# Side-chain replacements in a minibinder against Piso0_001118

An isoleucine on a β-strand of Piso0_001118, a protein from the yeast family Debaryomycetaceae, offers a hydrophobic foothold amid arginines, lysines and other polar residues. A 76-residue helical minibinder is modelled against this site. All structures and effects on binding described here are computational estimates that only experiment could confirm.

Target sequence: MSINTVDLKQDYDLPVNDRGELPFDLMEFETIKYISKTARQSFELRLTRGEQGRSINIRAKDGCVYITNKRLLFITASSGDVTSFALYLSVLPKIQFIHKVVAPWFGANYWEFLFHTNPSISTAFDGLPMDTYFTGSFVFSDGGTFEFYKVFDELLQDIKNNPDIDENLPRYTP

Starting binder sequence: EEEEEESSESSESSQQRQFIMYLFEEVQEEAEESGDEDLKRRVEEIEKKIDAGEIDDNLAFAVWDLLDEIEEEADQ

Structure prediction before any mutation:
């Protein structure tokens, strides 16, 4: 997981520009799997447990969500503490990571995840303190939480079920 | 005979146990502070699973659900 590490194109637009181009360059063998239709998703990343005198709460009121075969991205549209958040799928089997959809009595459904910045995986967490428990969430103000969850969970389960698979190998092989 | 392999598997199980115990500590504190009998009973059920060595993803989600429930009540 990392904050502010996504290189945004100089004249980008969200979720894509008028020509349908992404605000970031794809890595080698990276393909898009999900793009939010609006910039009306919010992001929060906080300490899972409140601690005396220590508080980390990173928020963005609006932005776009992207899933690729390699990473989950949040790109802030107009208002936030960060410009980007990145979650790399290859790291998830190596750490304690859980996620779910929450459907509260009031308000929008949201996706929530919880992880530990395991110090034995030295460079997996850029911009975050090590050996720390975080809770993150995306609120989908225009709906679509379940559609997002389905795409993300299928990719995660695929990685967990096939840990020796080369991440560049497509799901369909001719 | 299998000390190295058991040590490796024990290390992964130990990391998951540490993860669950860290989350569970907040739930235990709230159960003591609130005096909520239902929460105390659910804490005891989780403690029994931990003592029995039933450390898995299902236990992690059970603890996480309790933590979310506590946070929802605090927002009221």
């Amino acid at each position: 997981m990392s904050i502010n590490t996504v290189d945004l194109k100089q004249d980008y637009d969200l979720p894509v520009n008028d020509r349908g181009e992404l605000p970031f360059d794809l890595m080698e063998f990276e393909t898009i799997k999900y793009i939010s239709k609006t910039a009306r998703q919010s992001f929060e990343l906080r300490l899972t447990r409140g601690e005396q005198g220590r508080s980390i709460n990173i928020r963005a009121k609006d932005g776009c969500v992207y899933i690729t075969n390699k990473r989950l991205l949040f790109i802030t549209a107009s208002s936030g503490d960060v410009t980007s958040f990145a979650l790399y799928l290859s790291v998830l089997p190596k750490i304690q990571f859980i996620h779910k959809v929450v459907a509260p009595w009031f308000g929008a459904n949201y996706w929530e995840f919880l992880f530990h910045t395991n110090p034995s995986i030295s460079t997996a967490f850029d911009g975050l303190p090590m050996d720390t428990y975080f809770t993150g969430s995306f609120v989908f103000s225009d709906g679509g939480t379940f559609e997002f969850y389905k795409v993300f969970d299928e990719l995660l389960q695929d990685i967990k079920n096939n840990p020796d698979i080369d991440e560049n190998l497509p799901r369909y092989t001719p | 005979e299998e000390e190295e392999e058991e040590s490796s598997e024990s290390s992964e199980s130990s990391q998951q146990r540490q993860f669950i115990m860290y989350l569970f500590e907040e739930v235990q504190e709230e159960a003591e502070e609130s005096g909520d009998e239902d929460l105390k009973r659910r804490v005891e059920e989780i403690e029994k699973k931990i003592d029995a060595g039933e450390i898995d993803d299902n236990l992690a989600f059970a603890v996480w659900d309790l933590l979310d429930e506590i946070e929802e009540e605090a927002d009221q």

That isoleucine, target Ile98, initially meets Phe19 from the binder's first helix and Phe61 and Trp64 from its third. Around them, acidic binder residues pair with target Arg46, Arg49 and Lys100. Each mutant is made from, and compared with, the best design so far, called the baseline.

## 1. Glu30→Asp and Phe61→Ile

These replacements are predicted to strengthen binding. Binder position 30 has no steady contact in either form, while Ile61 packs against target Ile98 as the phenylalanine did. Binder Asp57 newly reaches target Ile98 and forms a salt bridge with Lys160. A smaller residue at 61 may let the helix settle closer, although neither replacement is tested alone. The mutant becomes the baseline.

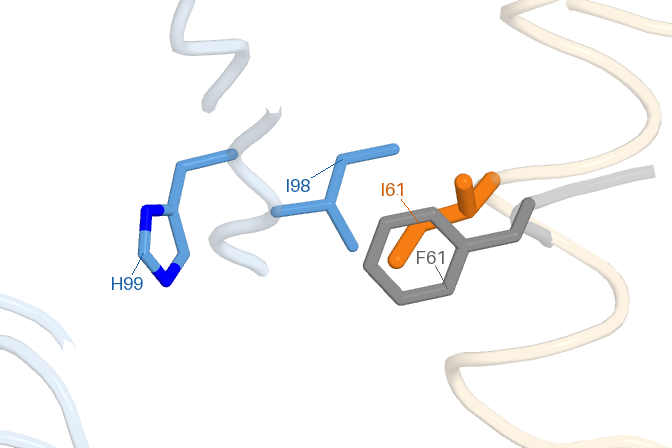
Phe61→Ile beside target Ile98 and His99, with the old side chain in gray, the new one in orange and target residues in blue. Each close-up shows one of several predicted models, with close polar atoms joined by dashes; the text goes by what most predictions agree on, which may be fewer bonds.

## 2. Glu71→Asp

Predicted binding is essentially unchanged, and the baseline stands. Binder Glu71 only grazes target Arg46 and Thr48 in the baseline, so the shorter aspartate, which makes no steady contact, probably gives up little.

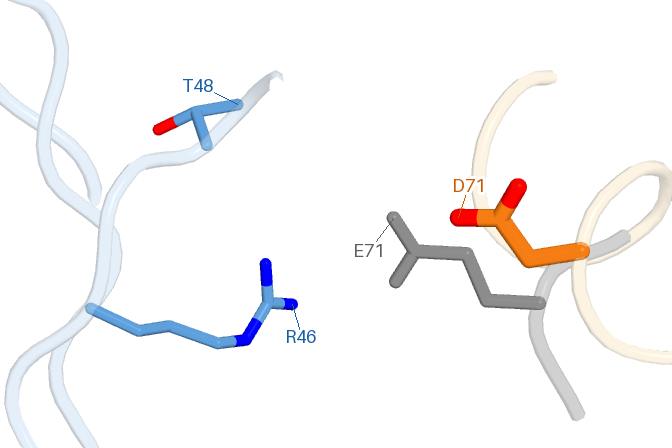
Glu71→Asp near target Arg46 and Thr48.

## 3. Leu23→Ser, Glu26→Asp and Asp68→Ile

This mutant is predicted to weaken binding and is set aside. Ser23 loses the leucine's packing against target Leu114, and Ile68 cannot keep the salt bridge to target Lys100, though Asp26 still pairs with target Arg49. The binder shifts, drawing its Phe19 away from target Ile98 and Phe115. New contacts with target Ile95, Thr135 and Lys160 apparently fail to compensate.

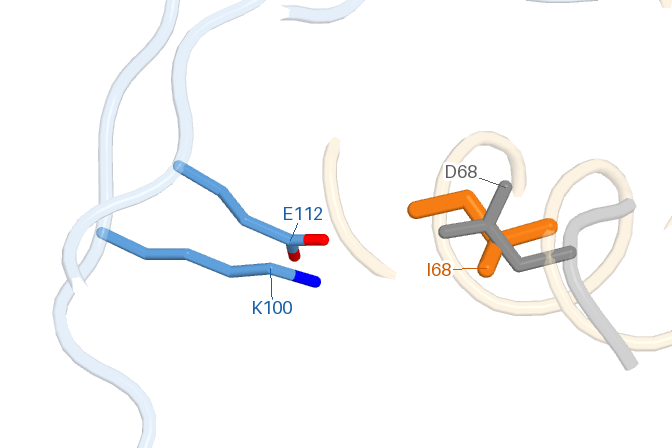
Asp68→Ile near target Lys100 and Glu112, with the old binder superimposed on the new pose.

## 4. Glu26→Asp and Ala60→Ile

Weaker binding is predicted, so neither replacement is kept. Binder position 26 retains its salt bridge to target Arg49, and position 60 still lies against target Ile98. The contacts do not explain the loss.

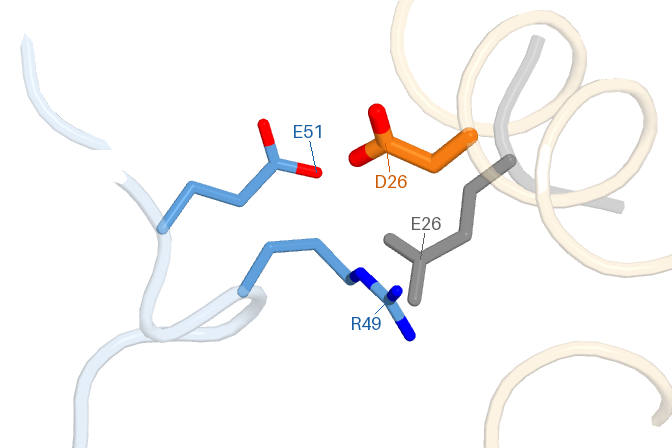
Glu26→Asp with target Arg49 and Glu51.

## 5. Gln15→Arg

The replacement leaves predicted binding about the same and is not adopted. Arginine rests against target Gln96, which the glutamine only brushed, while binder Asp57 loses contact with target Ile98. The two changes may offset each other.

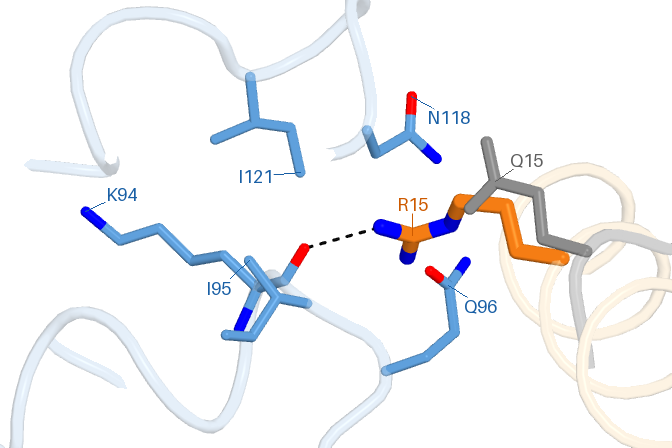
Gln15→Arg among target Lys94, Ile95, Gln96 and Asn118.

## 6. Phe19→Arg, Tyr22→Phe and Ile61→Phe

Together these are predicted to weaken binding greatly, and no reliable bound arrangement emerges. In the baseline, which is retained, binder Phe19 sits among target Gln96, Ile98, Leu114, Phe115, His116 and Tyr133. Placing a charge in this largely hydrophobic patch is a plausible cause. However, the mutant also alters Tyr22, which contacts target Arg49 and Tyr133, and restores a bulky ring beside target Ile98, so the effects cannot be separated.

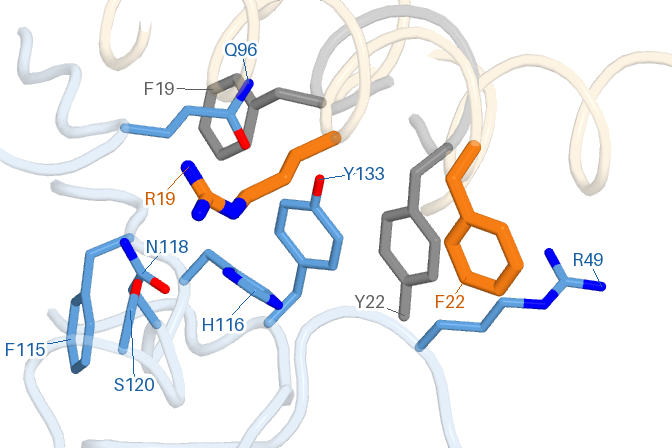
Phe19→Arg and Tyr22→Phe with target residues including Arg49, Gln96, Phe115 and Tyr133.

## 7. Gln16→Ile and Asp68→Glu

No appreciable change in binding is predicted, and the baseline stays. Ile16 gives up the glutamine's packing against target Gln96. Glu68 behaves like the aspartate, pairing with target Lys100 while lying near the like charge of target Glu112.

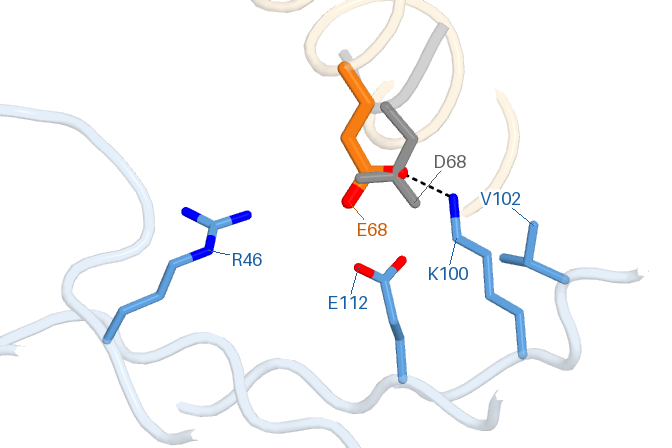
Asp68→Glu near target Arg46, Lys100, Val102 and Glu112.

## 8. Glu71→Gln

This single replacement is predicted to strengthen binding. Where the glutamate made only glancing contact, glutamine forms hydrogen bonds to target Arg46 and the backbone of Thr48. An amide can donate as well as accept hydrogen bonds, and it reaches farther than aspartate, which may explain its advantage over both acids. Although binder Asp57 slips off target Ile98, the mutant becomes the baseline.

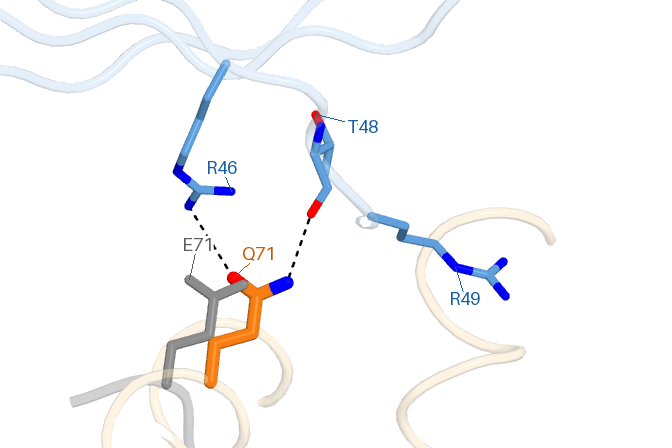
Glu71→Gln beside target Arg46, Thr48 and Arg49.

## 9. Glu26→Met

Methionine here is predicted to weaken binding and is not kept. It still lies against target Arg49 but cannot form a salt bridge, and binder Tyr22 and Glu25 also lose their hold on that arginine. Binder Asp30 picks up a salt bridge to it, and Gln15 a hydrogen bond to target Asn118, seemingly without making up for the disrupted network.

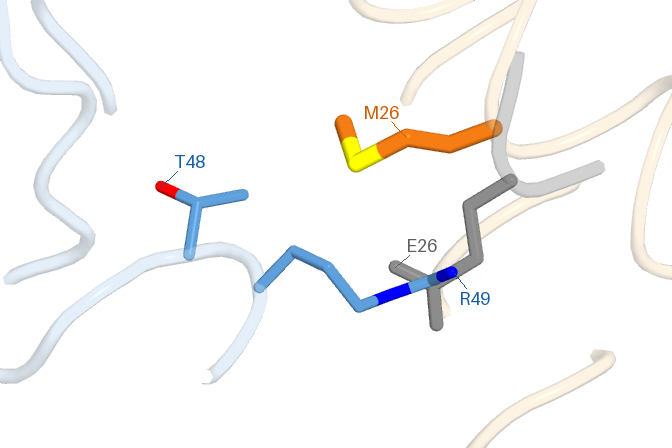
Glu26→Met next to target Thr48 and Arg49.

## 10. Glu26→Asp, Asp57→Gly and Ala60→Gly

A large loss of binding is predicted, and the binder cannot be placed with confidence. The glycines remove the side chains that paired with target Lys160 and touched Ile98, while Asp26 shortens a partner of target Arg49. Glycine also tends to destabilize helices, so the third helix may suffer, though no single cause is isolated. The baseline is unchanged.

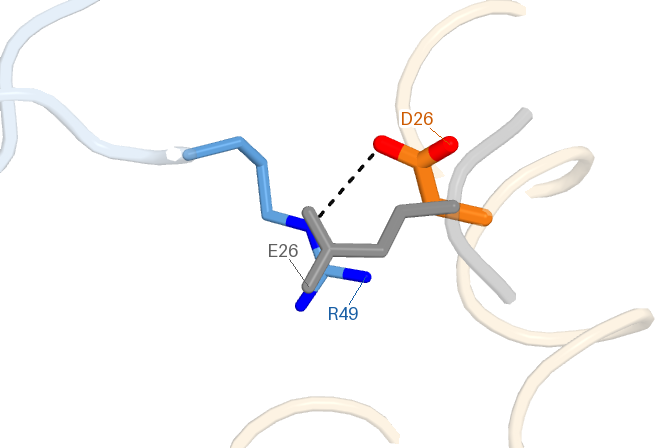
Glu26→Asp with target Arg49.

## 11. Phe19→Asp

This replacement alone is predicted to weaken binding severely, leaving no credible pose, and is discarded. A short carboxylate cannot cover target Ile98, Leu114, Phe115 and Tyr133 as the ring did, and it is costly to remove from water. The result supports the inference from mutant 6 that this patch tolerates charge poorly.

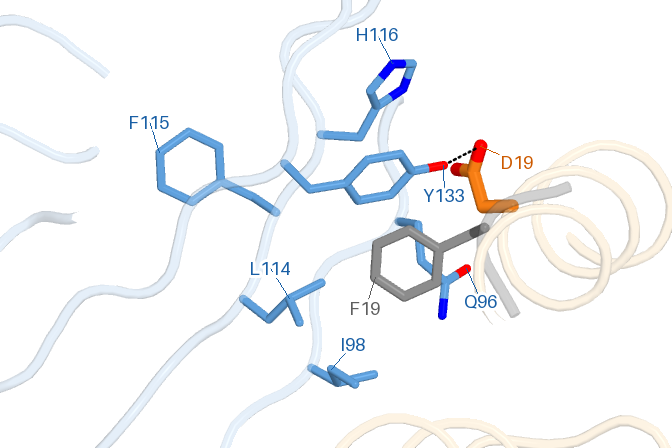
Phe19→Asp among target Gln96, Ile98, Leu114, Phe115, His116 and Tyr133.

## 12. Glu26→Ala and Ile61→Phe

The pair is predicted to weaken binding, so the baseline holds. Ala26 touches target Arg49 without a salt bridge. Binder Tyr22 loses its backbone hydrogen bond to that arginine and Glu25 its salt bridge, although Glu29 gains one. Phe61 contacts target His99 as well as Ile98, but a broader contact need not be a better fit. Either replacement could be responsible.

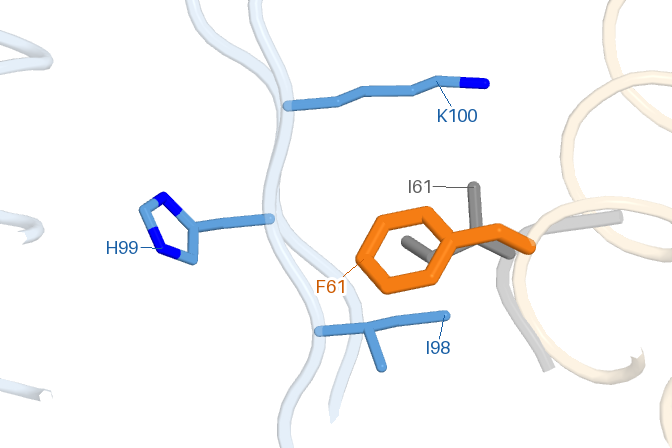
Ile61→Phe beside target Ile98, His99 and Lys100.

## 13. Asp68→Glu and Glu72→Asp

These conservative replacements are predicted to strengthen binding, and both are carried forward. The longer Glu68 bridges target Arg46 as well as Lys100, despite remaining near Glu112. Asp72 loses a faint contact with target Tyr110, and binder Asp57 returns to target Ile98. The added salt bridge is a likely contributor, but Glu68 did not form it in mutant 7, so its value may depend on neighbours such as binder Gln71.

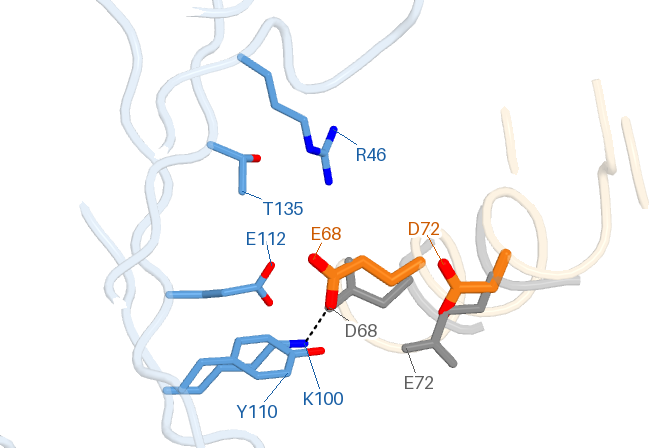
Asp68→Glu and Glu72→Asp with target Arg46, Lys100, Tyr110 and Glu112.

## 14. Glu12→Gln

Predicted binding hardly moves, and the glutamate stays. Both side chains merely skim target Gln96, with glutamine also brushing Pro93, which suggests that this peripheral charge matters little.

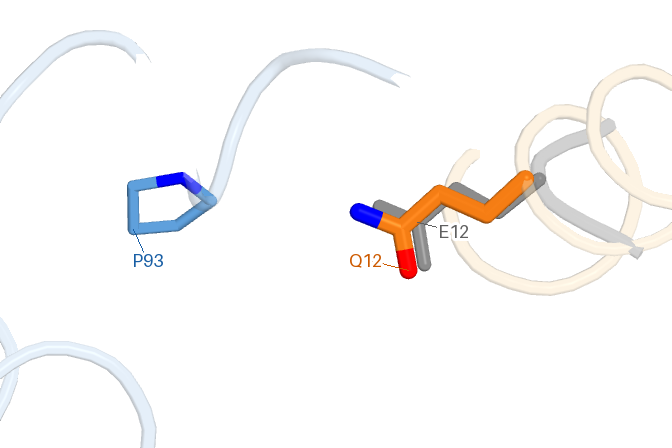
Glu12→Gln near target Pro93.

## 15. Glu3→Ser, Phe19→Leu and Glu26→Ala

This combination is predicted to strengthen binding and becomes the baseline. Binder position 3 has no steady target contact before or after. Leu19 keeps the packing against target Gln96, Ile98 and Tyr133 and adds a backbone hydrogen bond to Gln96. Nearby, binder Gln15 bonds to the backbone of target Lys94 and rests on Ile95, while binder Gln18 bonds to target Gln96.

In exchange, binder positions 19 and 23 leave target Leu114, Gln16 leaves target Gln96, and target Arg49 loses its salt bridge from position 26 and its hydrogen bond from Tyr22. The smaller leucine may let the first helix engage the target loop more closely. Since Ala26 also appears in mutant 12, it may be tolerated rather than helpful.

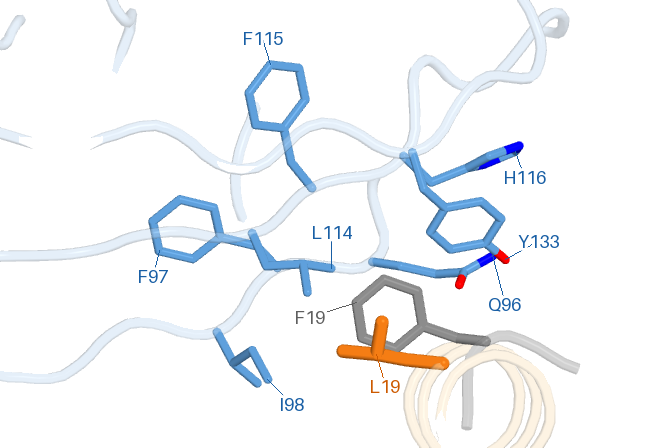
Phe19→Leu among target residues including Gln96, Ile98, Leu114 and Tyr133.

## 16. Gln15→Thr, Ile61→Met and Trp64→Ile

These replacements are predicted to weaken binding sharply, with no dependable pose, and none is kept. Binder Trp64 spans target Ile98, His99, Lys100, Glu112, Phe113 and Leu114, a surface that isoleucine is probably too small to cover. Loss of the Gln15 hydrogen bond to target Lys94, or altered packing of position 61 against target Ile98, may also contribute.

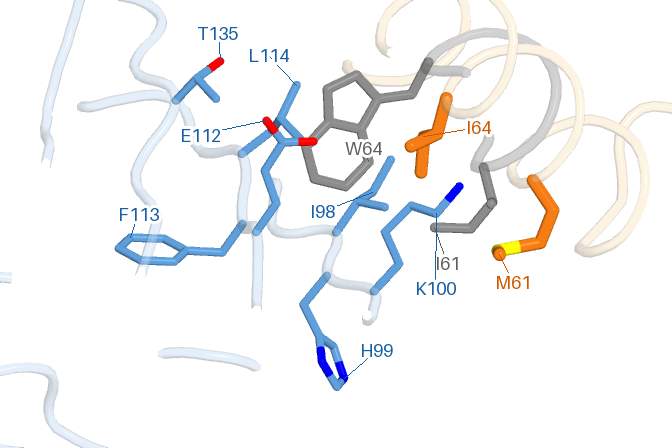
Trp64→Ile and Ile61→Met with target residues including Ile98, Lys100, Glu112 and Leu114.

## What the target asks of a binder

The best design is mutant 15, which is predicted to bind far more strongly than the start and has a confidently modelled interface. It carries Glu3→Ser, Phe19→Leu, Glu26→Ala, Glu30→Asp, Phe61→Ile, Asp68→Glu, Glu71→Gln and Glu72→Asp.

Final binder sequence: EESEEESSESSESSQQRQLIMYLFEAVQEDAEESGDEDLKRRVEEIEKKIDAGEIDDNLAIAVWDLLEEIQDEADQ

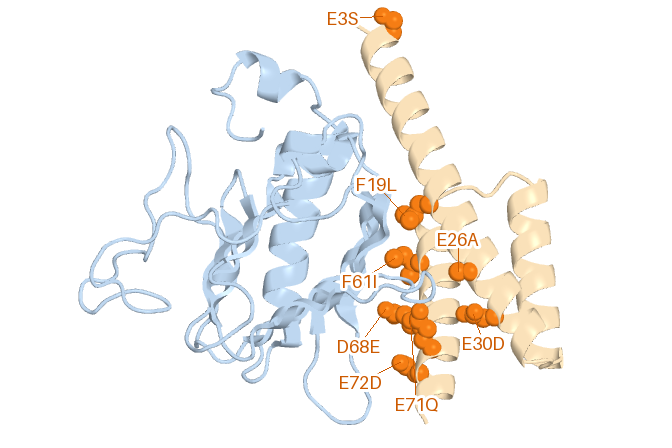
The final complex, with the target in pale blue, the binder in pale orange and side chains that differ from the start as orange spheres.

The predictions favor a hydrophobic cluster around target Ile98, built from binder Leu19, Ala60, Ile61 and the broad ring of Trp64. Aliphatic residues at 19 and 61 accompany predicted gains over phenylalanine, though always alongside other replacements.

Around this cluster, they favor glutamines at binder positions 15, 18 and 71, which hydrogen-bond to target Lys94, Gln96 and Thr48, respectively. Acids suit the basic rim, with binder Asp57 facing target Lys160, Asp65 facing Lys100, and Glu68 reaching both Lys100 and Arg46. Target Arg49 keeps acidic partners too, with binder Glu29 and Asp30 serving once position 26 is alanine.

The predictions argue most directly against aspartate, and probably any charge, at binder position 19, and against methionine at 26. Combined mutants also caution against aspartate at 26, glycines in the third helix, a nonpolar residue at 68 and a smaller side chain in place of Trp64.